Scientist: The target is the ferric uptake regulation protein from Pseudomonadota.

Target sequence: MPTVRTSAVAPESLIAGRGARATRARIRALGVLLAAREALTHHGIERRLKHGRDVDRVTLYRVLEWLVEQGLAHKVAGDDRVWRYSAAGHGKGPAGGHPHAHFECSDCGRVVCLENAPVPAIALPRGFRRREVEVTVKGRCGACLK

Starting binder: DNSRYEKIDQLFRLVFDMMDKLGISGDKKDKILKKVNKLVDKYDLDDKREFRIVLEEIIEIIERIARE

Predicted complex (target, then binder):
């Protein structure tokens, strides 16, 4: 479709691209993450799932861990030490896609994905090898500034 | 109030972190997750004494199953 941007990829296609079975739970959970503009806790994902009772708590934890293992999702702990999940971007990258920045609200703990923010190249000392880059911008969100 | 859900997430984070550090996978992982799931539904996680009991039982469950 000439009108489809590269960021509009169906969850089933992303899962199939990993050579894996696209179970209903995997499709639905990845779909929630792709639609969200913020990193979501397990409970936040559960609330967004259609017929949330169709995916029990343990199954959802297993699916989220699997999505992270496949590079389809990232997980990050906020200051409250609760995992939050976001989609890993748009690509077929062997290492789970492109790094991106997150905003964390110091007041409410909301974590927002900054999908379009550039992640700068950072020079390393000689002999050091980069494994990952994680960028977090901290401040207060619009809701908390009221 | 989301306090109970936040506590459940914290407990499962502990479980996954411990299983990862201990190299637990496959059927042992599934067994631990099922036992912890029943455990967190059994107790009042807002009660400090009961929360401590849950933490102690989670550690015991993981250590016992890890030996196998």
């Amino acid at each position: 479709m000439p009108t489809v941007r590269t960021s509009a990829v169906a969850p089933e296609s992303l899962i199939a691209g990993r050579g894996a079975r696209a179970t209903r739970a995997r499709i639905r959970a990845l779909g929630v993450l792709l639609a969200a503009r913020e990193a979501l806790t397990h409970h936040g994902i559960e609330r967004r799932l259609k017929h949330g009772r169709d995916v029990d708590r343990v199954t959802l934890y297993r699916v989220l861990e699997w999505l992270v293992e496949q590079g389809l999702a990232h997980k990050v702990a906020g200051d409250d030490r609760v995992w939050r999940y976001s989609a890993a971007g748009h690509g077929k990258g062997p290492a789970g896609g492109h790094p991106h920045a997150h905003f964390e609200c110091s007041d409410c703990g909301r974590v927002v994905c900054l999908e379009n923010a550039p992640v700068p190249a950072i020079a390393l000392p000689r002999g050091f090898r980069r494994r990952e880059v994680e960028v977090t911008v901290k401040g207060r969100c619009g809701a908390c500034l009221k | 109030d989301n306090s109970r859900y936040e506590k459940i997430d914290q407990l499962f984070r502990l479980v996954f972190d411990m299983m990862d550090k201990l190299g637990i996978s496959g059927d042992k992982k599934d067994k631990i997750l099922k036992k912890v799931n029943k455990l967190v539904d059994k107790y009042d996680l807002d009660d400090k004494r009961e929360f401590r009991i849950v933490l102690e039982e989670i550690i015991e469950i993981i250590e016992r199953i890890a030996r196998e």

Colleague: All structures and outcomes here come from computational predictions of the interface, not from measurements.

Scientist: How does the binder fare with N2E+F16D+D30T?

Colleague: It outperforms the start in silico and becomes the incumbent. Glu2 adds a salt bridge to the target's Arg47. On the same first helix, Phe16 lay against the target's Tyr61, Glu65 and Trp83, whereas Asp16 pairs with its Lys75 and hydrogen-bonds to Trp83. On the second helix, Thr30 replaces a salt bridge to the target's Arg62 with a hydrogen bond. The new charge pairs may help, but no edit can be credited alone.

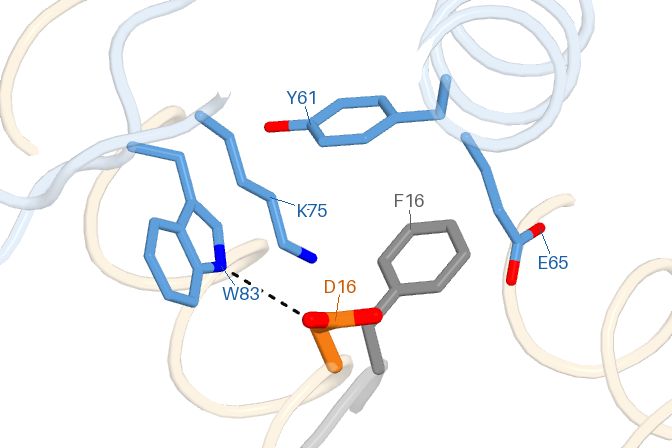
F16D beside the target's Tyr61, Glu65, Lys75 and Trp83, with the old side chain gray, the new one orange and target residues blue. Dashes in these pictures mark polar contacts in a single prediction; a bond that most other predictions lack is treated as absent in the text.

Scientist: What does D9T do in the first helix?

Colleague: It is predicted to impair binding. Asp9 hydrogen-bonds to the backbone of the target's His43 and touches its Val82, while Thr9 rests against its His42. The binder repositions and, despite some new contacts, loses links to the target's Arg81, Trp83 and Glu65. The carboxylate probably helps set the binder's placement.

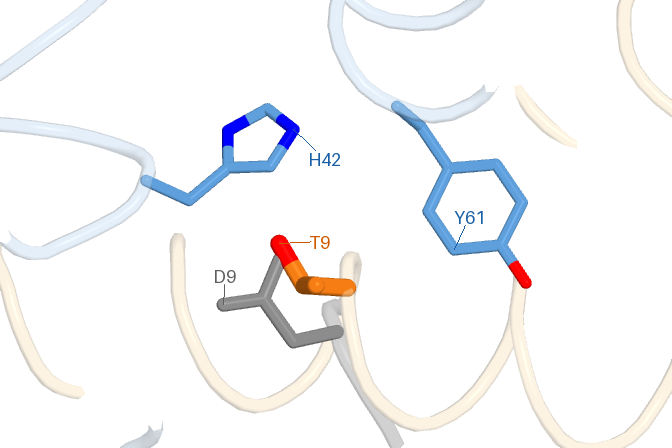
D9T near the target's His42 and Tyr61, with the old binder overlaid on the new pose.

Scientist: And Y5F+I8V?

Colleague: The calculation disfavors the pair. Binder position 5 still meets the target's His43, and position 8 its Arg57. The edits remove a hydroxyl and shorten a side chain, but the unchanged partners leave the decline unexplained.

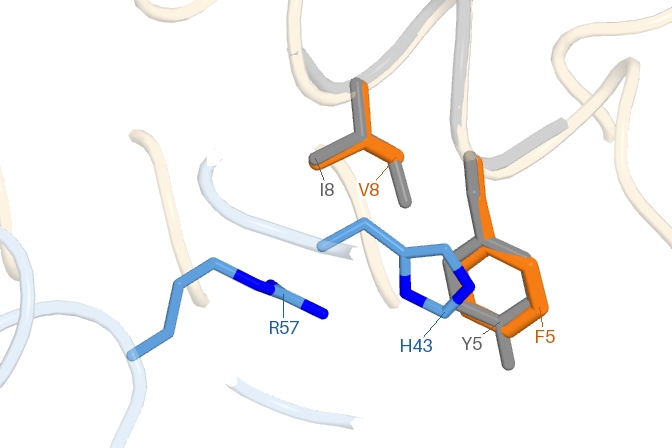
I8V and Y5F with the target's His43 and Arg57.

Scientist: What comes of E2Q+F12E+G26L?

Colleague: It underperforms badly in silico, and the binder cannot be placed reliably, so its new contacts are unknown. The edits remove the charge that pairs with the target's Arg47, swap the ring lying against its Arg57 and Tyr61 for an acid, and replace a flexible glycine in a binder loop. Any could contribute.

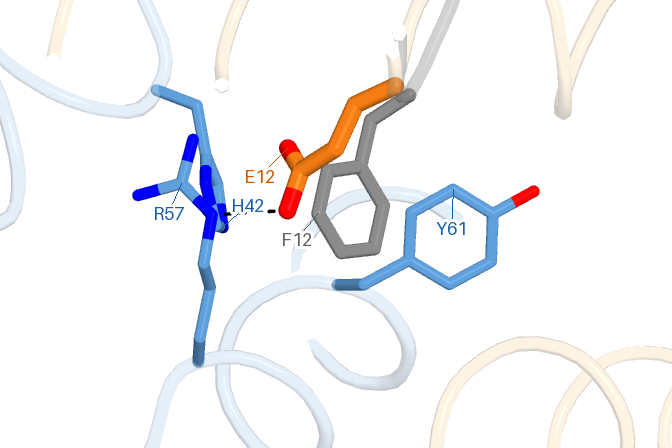
F12E with the target's His42, Arg57 and Tyr61.

Scientist: How about Y5E+F12Y+L33I?

Colleague: That is predicted to be strongly deleterious. Glu5 still touches the target's His43 but sits near its Glu46, where like charges may repel. Tyr12 trades the target's Tyr61 for His42, and Ile33, on the second helix, trades the target's Arg62 for Tyr61. Repulsion is plausible, though it isn't separated from these packing changes.

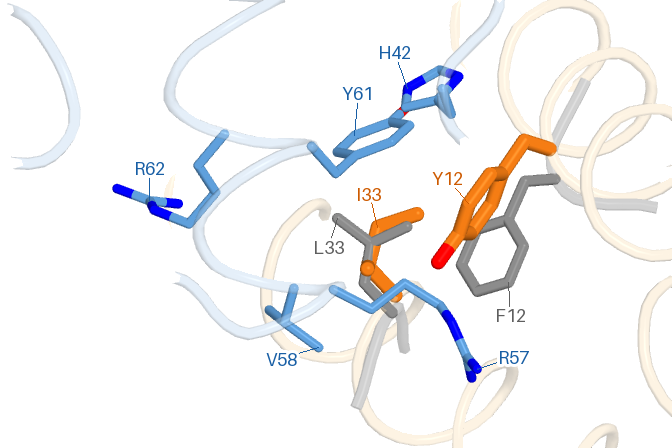
L33I and F12Y among the target's His42, Arg57, Val58, Tyr61 and Arg62.

Scientist: Where does E6D+Q10L land?

Colleague: It underperforms the incumbent in silico. Glu6 lay near the target's Asp80, a like charge, and the shorter Asp6 only grazes its Val82. Leu10 settles against the target's Arg81 and Val82, where Gln10 made little contact, but the binder's Asp16 loses its hydrogen bond to the target's Trp83. The added packing apparently doesn't compensate.

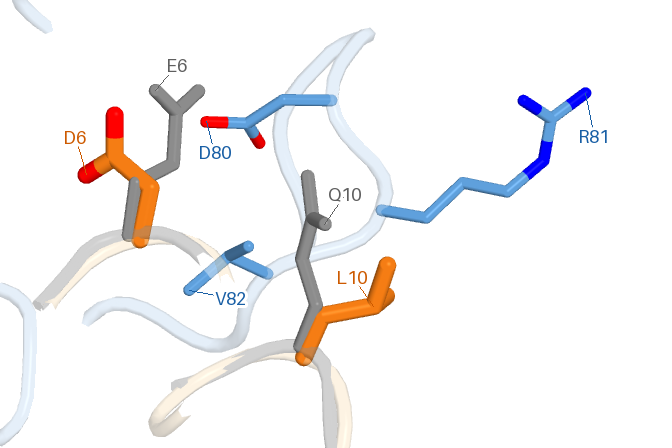
Q10L and E6D beside the target's Asp80, Arg81 and Val82.

Scientist: What about N37T, on the second helix?

Colleague: The edit is predicted to be deleterious. Asn37 hydrogen-bonds to the target's Arg57 and lies against both Arg57 and Val58. Thr37 keeps only the packing with Arg57, and the binder's Ile8 loses touch with that arginine. Although the binder's Asp9 gains a bond to the target's Thr41, threonine seems a poor substitute for the amide.

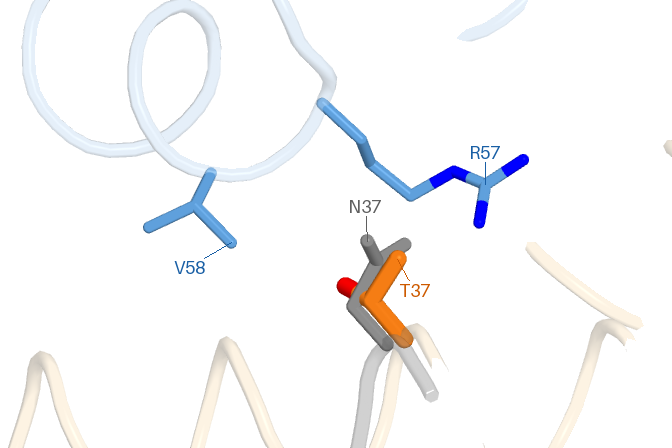
N37T with the target's Arg57 and Val58.

Scientist: Does D9H change anything?

Colleague: It is disfavored by the calculation. His9 hydrogen-bonds to the target's His42 and touches its Tyr61, giving up aspartate's bond to the His43 backbone. As with threonine, the binder moves and loses its links to the target's Arg81, Trp83 and Glu65. That repetition suggests Asp9 supports contacts well beyond its own.

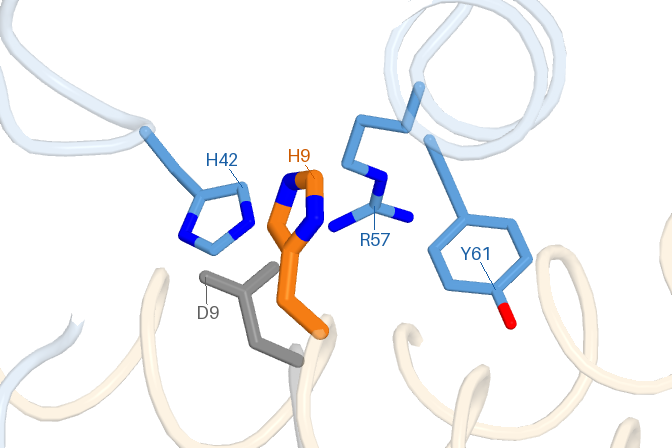
D9H near the target's His42, Arg57 and Tyr61, with the old binder overlaid on the new pose.

Scientist: What is the prediction for Y5D+K29N+N37Y?

Colleague: Binding is predicted to be greatly impaired, and no dependable arrangement emerges. The edits replace three binder residues with defined roles: Tyr5 against the target's His43, Lys29 paired with its Glu65, and Asn37 bonded to its Arg57. Their shares of the loss can't be separated.

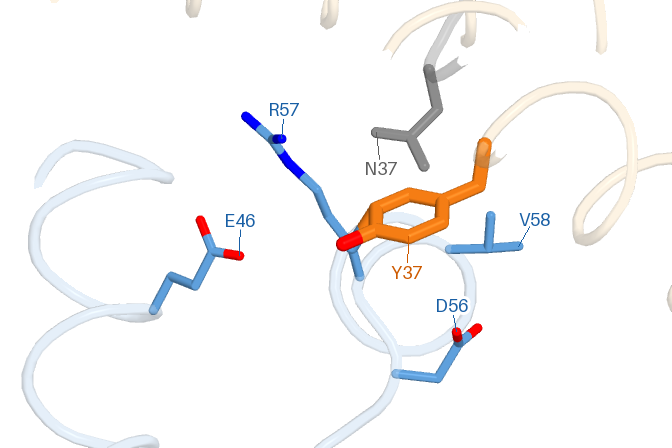
N37Y with the target's Glu46, Asp56, Arg57 and Val58.

Scientist: And K29H by itself?

Colleague: The calculation strongly disfavors it. Lys29, on the second helix, forms a salt bridge with the target's Glu65, whereas His29 leans on its Tyr61. Histidine is shorter and mostly uncharged, so losing that charge pair is the likely cause.

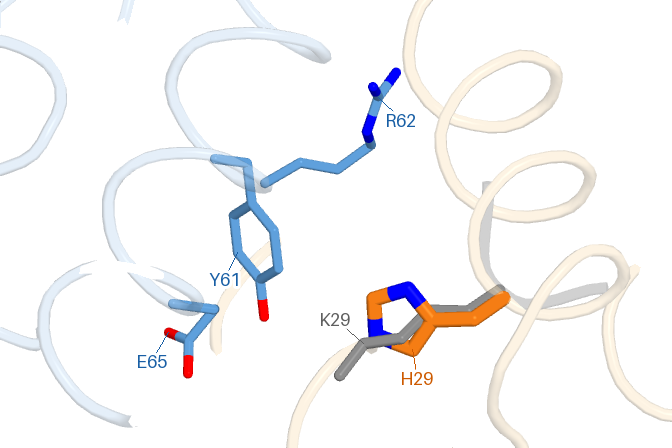
K29H beside the target's Tyr61, Arg62 and Glu65.

Scientist: How does Y5Q+Q10E+R13V compare?

Colleague: It underperforms by a wide margin in silico. Gln5 keeps contact with the target's His43, and Glu10 remains peripheral. The first helix's Arg13 hydrogen-bonded to the backbone of the target's Arg81 and lay against Arg81 and Trp83, but Val13 reaches only Trp83. The binder's Asp16 also loses its bond to that tryptophan. Valine may be too small here, though it isn't the only edit.

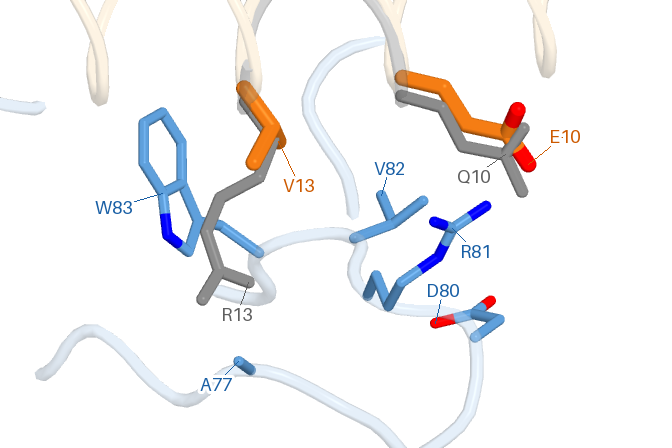
R13V and Q10E with the target's Ala77, Asp80, Arg81, Val82 and Trp83.

Scientist: What happens with N37Q?

Colleague: It is predicted to impair binding. Gln37 keeps the hydrogen bond to the target's Arg57 but loses contact with its Val58. That arginine also switches its salt bridge from the binder's Asp41 to Asp9. Together with the threonine result, this suggests asparagine's length and shape matter as well as its hydrogen bond.

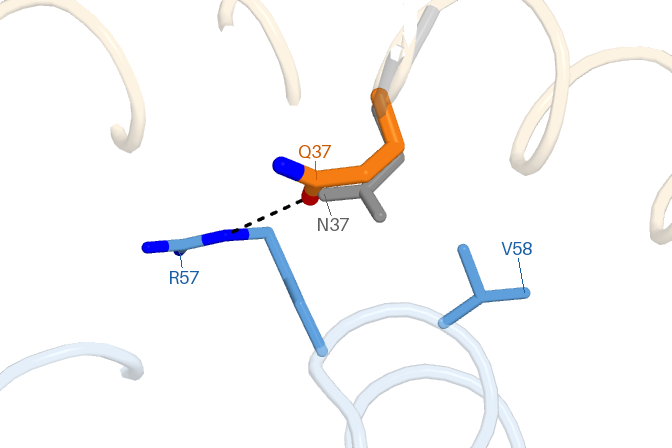
N37Q with the target's Arg57 and Val58.

Scientist: How does F12L fare?

Colleague: The calculation favors it, making this variant the incumbent. Phe12 lay against the target's Arg57 and Tyr61, while Leu12 contacts its His42. The binder's Met19 now reaches the target's Tyr61, and Asp9 gains a hydrogen bond to the target's Thr41. A smaller hydrophobic side chain may let the first helix seat more comfortably.

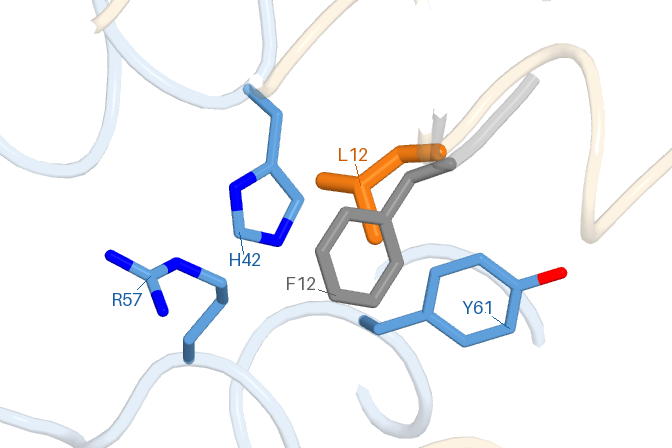
F12L among the target's His42, Arg57 and Tyr61.

Scientist: What about R13K+K29E?

Colleague: It is predicted to be severely deleterious, with the binder's position left uncertain. Lys13 retains the charge but lacks the group through which arginine could bond to the target's Arg81 backbone. Glu29 puts an acid where lysine paired with the target's Glu65. That reversal fits the K29H result, although R13K may contribute too.

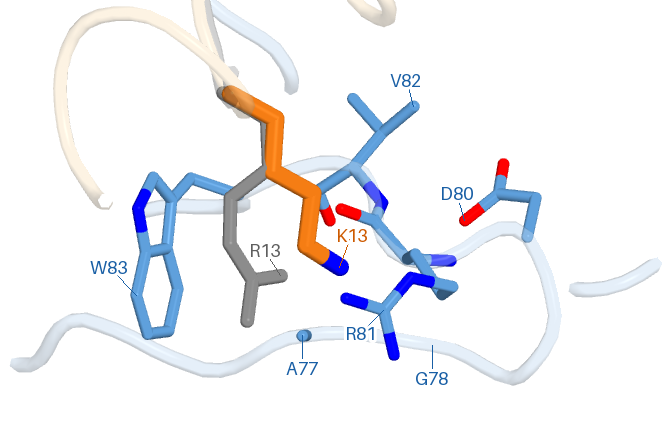
R13K near the target's Asp80, Arg81, Val82 and Trp83, with the variant overlaid on the earlier design's pose.

Scientist: And R67N, in the third helix?

Colleague: It greatly underperforms the incumbent in silico, and the prediction offers no trustworthy docking. The binder's Arg67 has no consistent contact with the target, so the contacts don't explain this.

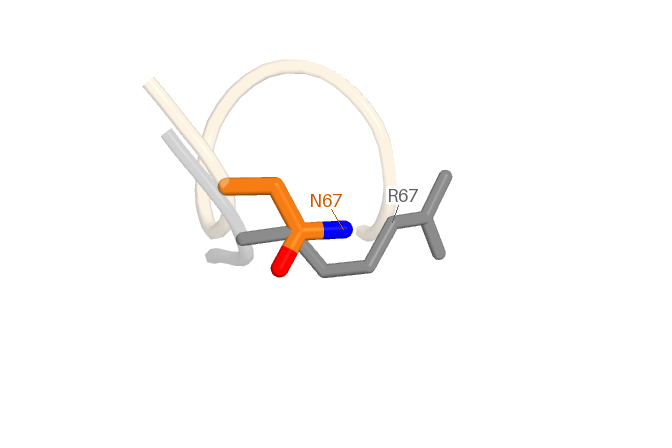
R67N with the variant overlaid on the earlier design's pose and no target residue near enough to draw.

Scientist: What does E6K+R13F give?

Colleague: It is predicted to be beneficial and becomes the incumbent. Glu6 had no stable partner, but Lys6 forms a salt bridge with the target's Asp80. Phe13 gives up arginine's backbone hydrogen bond and spreads across the target's Ala77, Arg81, Val82 and Trp83. The binder's Gln10 also gains a bond to the Asp80 backbone. Complementary charge and broader packing both look helpful, but neither edit is isolated.

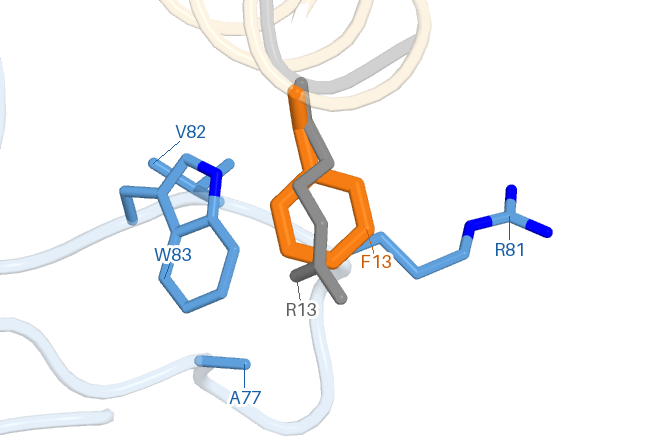
R13F against the target's Ala77, Arg81, Val82 and Trp83.

Scientist: Which design is best overall?

Colleague: That incumbent, carrying N2E+E6K+F12L+R13F+F16D+D30T. It far outperforms the start in silico, and its interface is predicted with confidence.

Final binder: DESRYKKIDQLLFLVDDMMDKLGISGDKKTKILKKVNKLVDKYDLDDKREFRIVLEEIIEIIERIARE

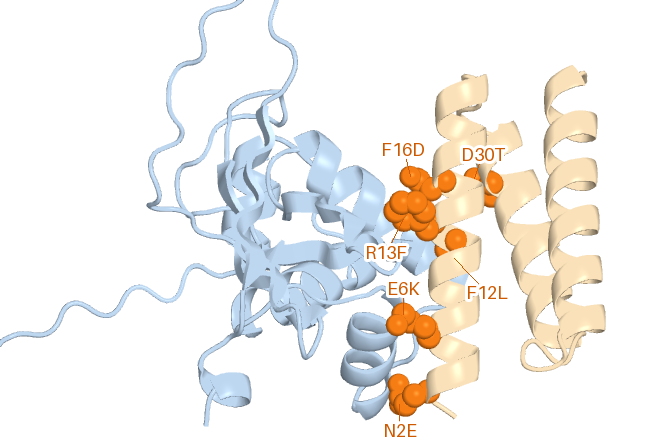
The whole final complex, with the target pale blue, the binder pale orange and side chains that differ from the start as orange spheres.

Scientist: So what does this target want from a binder?

Colleague: The predictions favor two helices that combine matched charges with well-fitted packing. Single edits give the clearest guidance: Asp9 for bonds to the target's Thr41 and His43 backbone, Leu12 against its His42 and Arg57, Lys29 opposite its Glu65, and Asn37 beside its Arg57 and Val58.

Combined edits support acids at binder positions 2 and 16, facing the target's Arg47 and Lys75, lysine at 6 facing its Asp80, threonine at 30 bonding to its Arg62, and phenylalanine at 13 covering the patch around its Val82 and Trp83. The binder's Tyr5, Ile8 and Leu33 supply further packing, while its Asp41 pairs with the target's Arg57.

The calculations argue against removing the positive charge at binder position 29, replacing Asp9 or Asn37 even with other polar residues, and changing Arg67 to asparagine despite its distance from the target. More tentatively, they disfavor an acid at binder position 5, near the target's Glu46, and a small side chain at 13.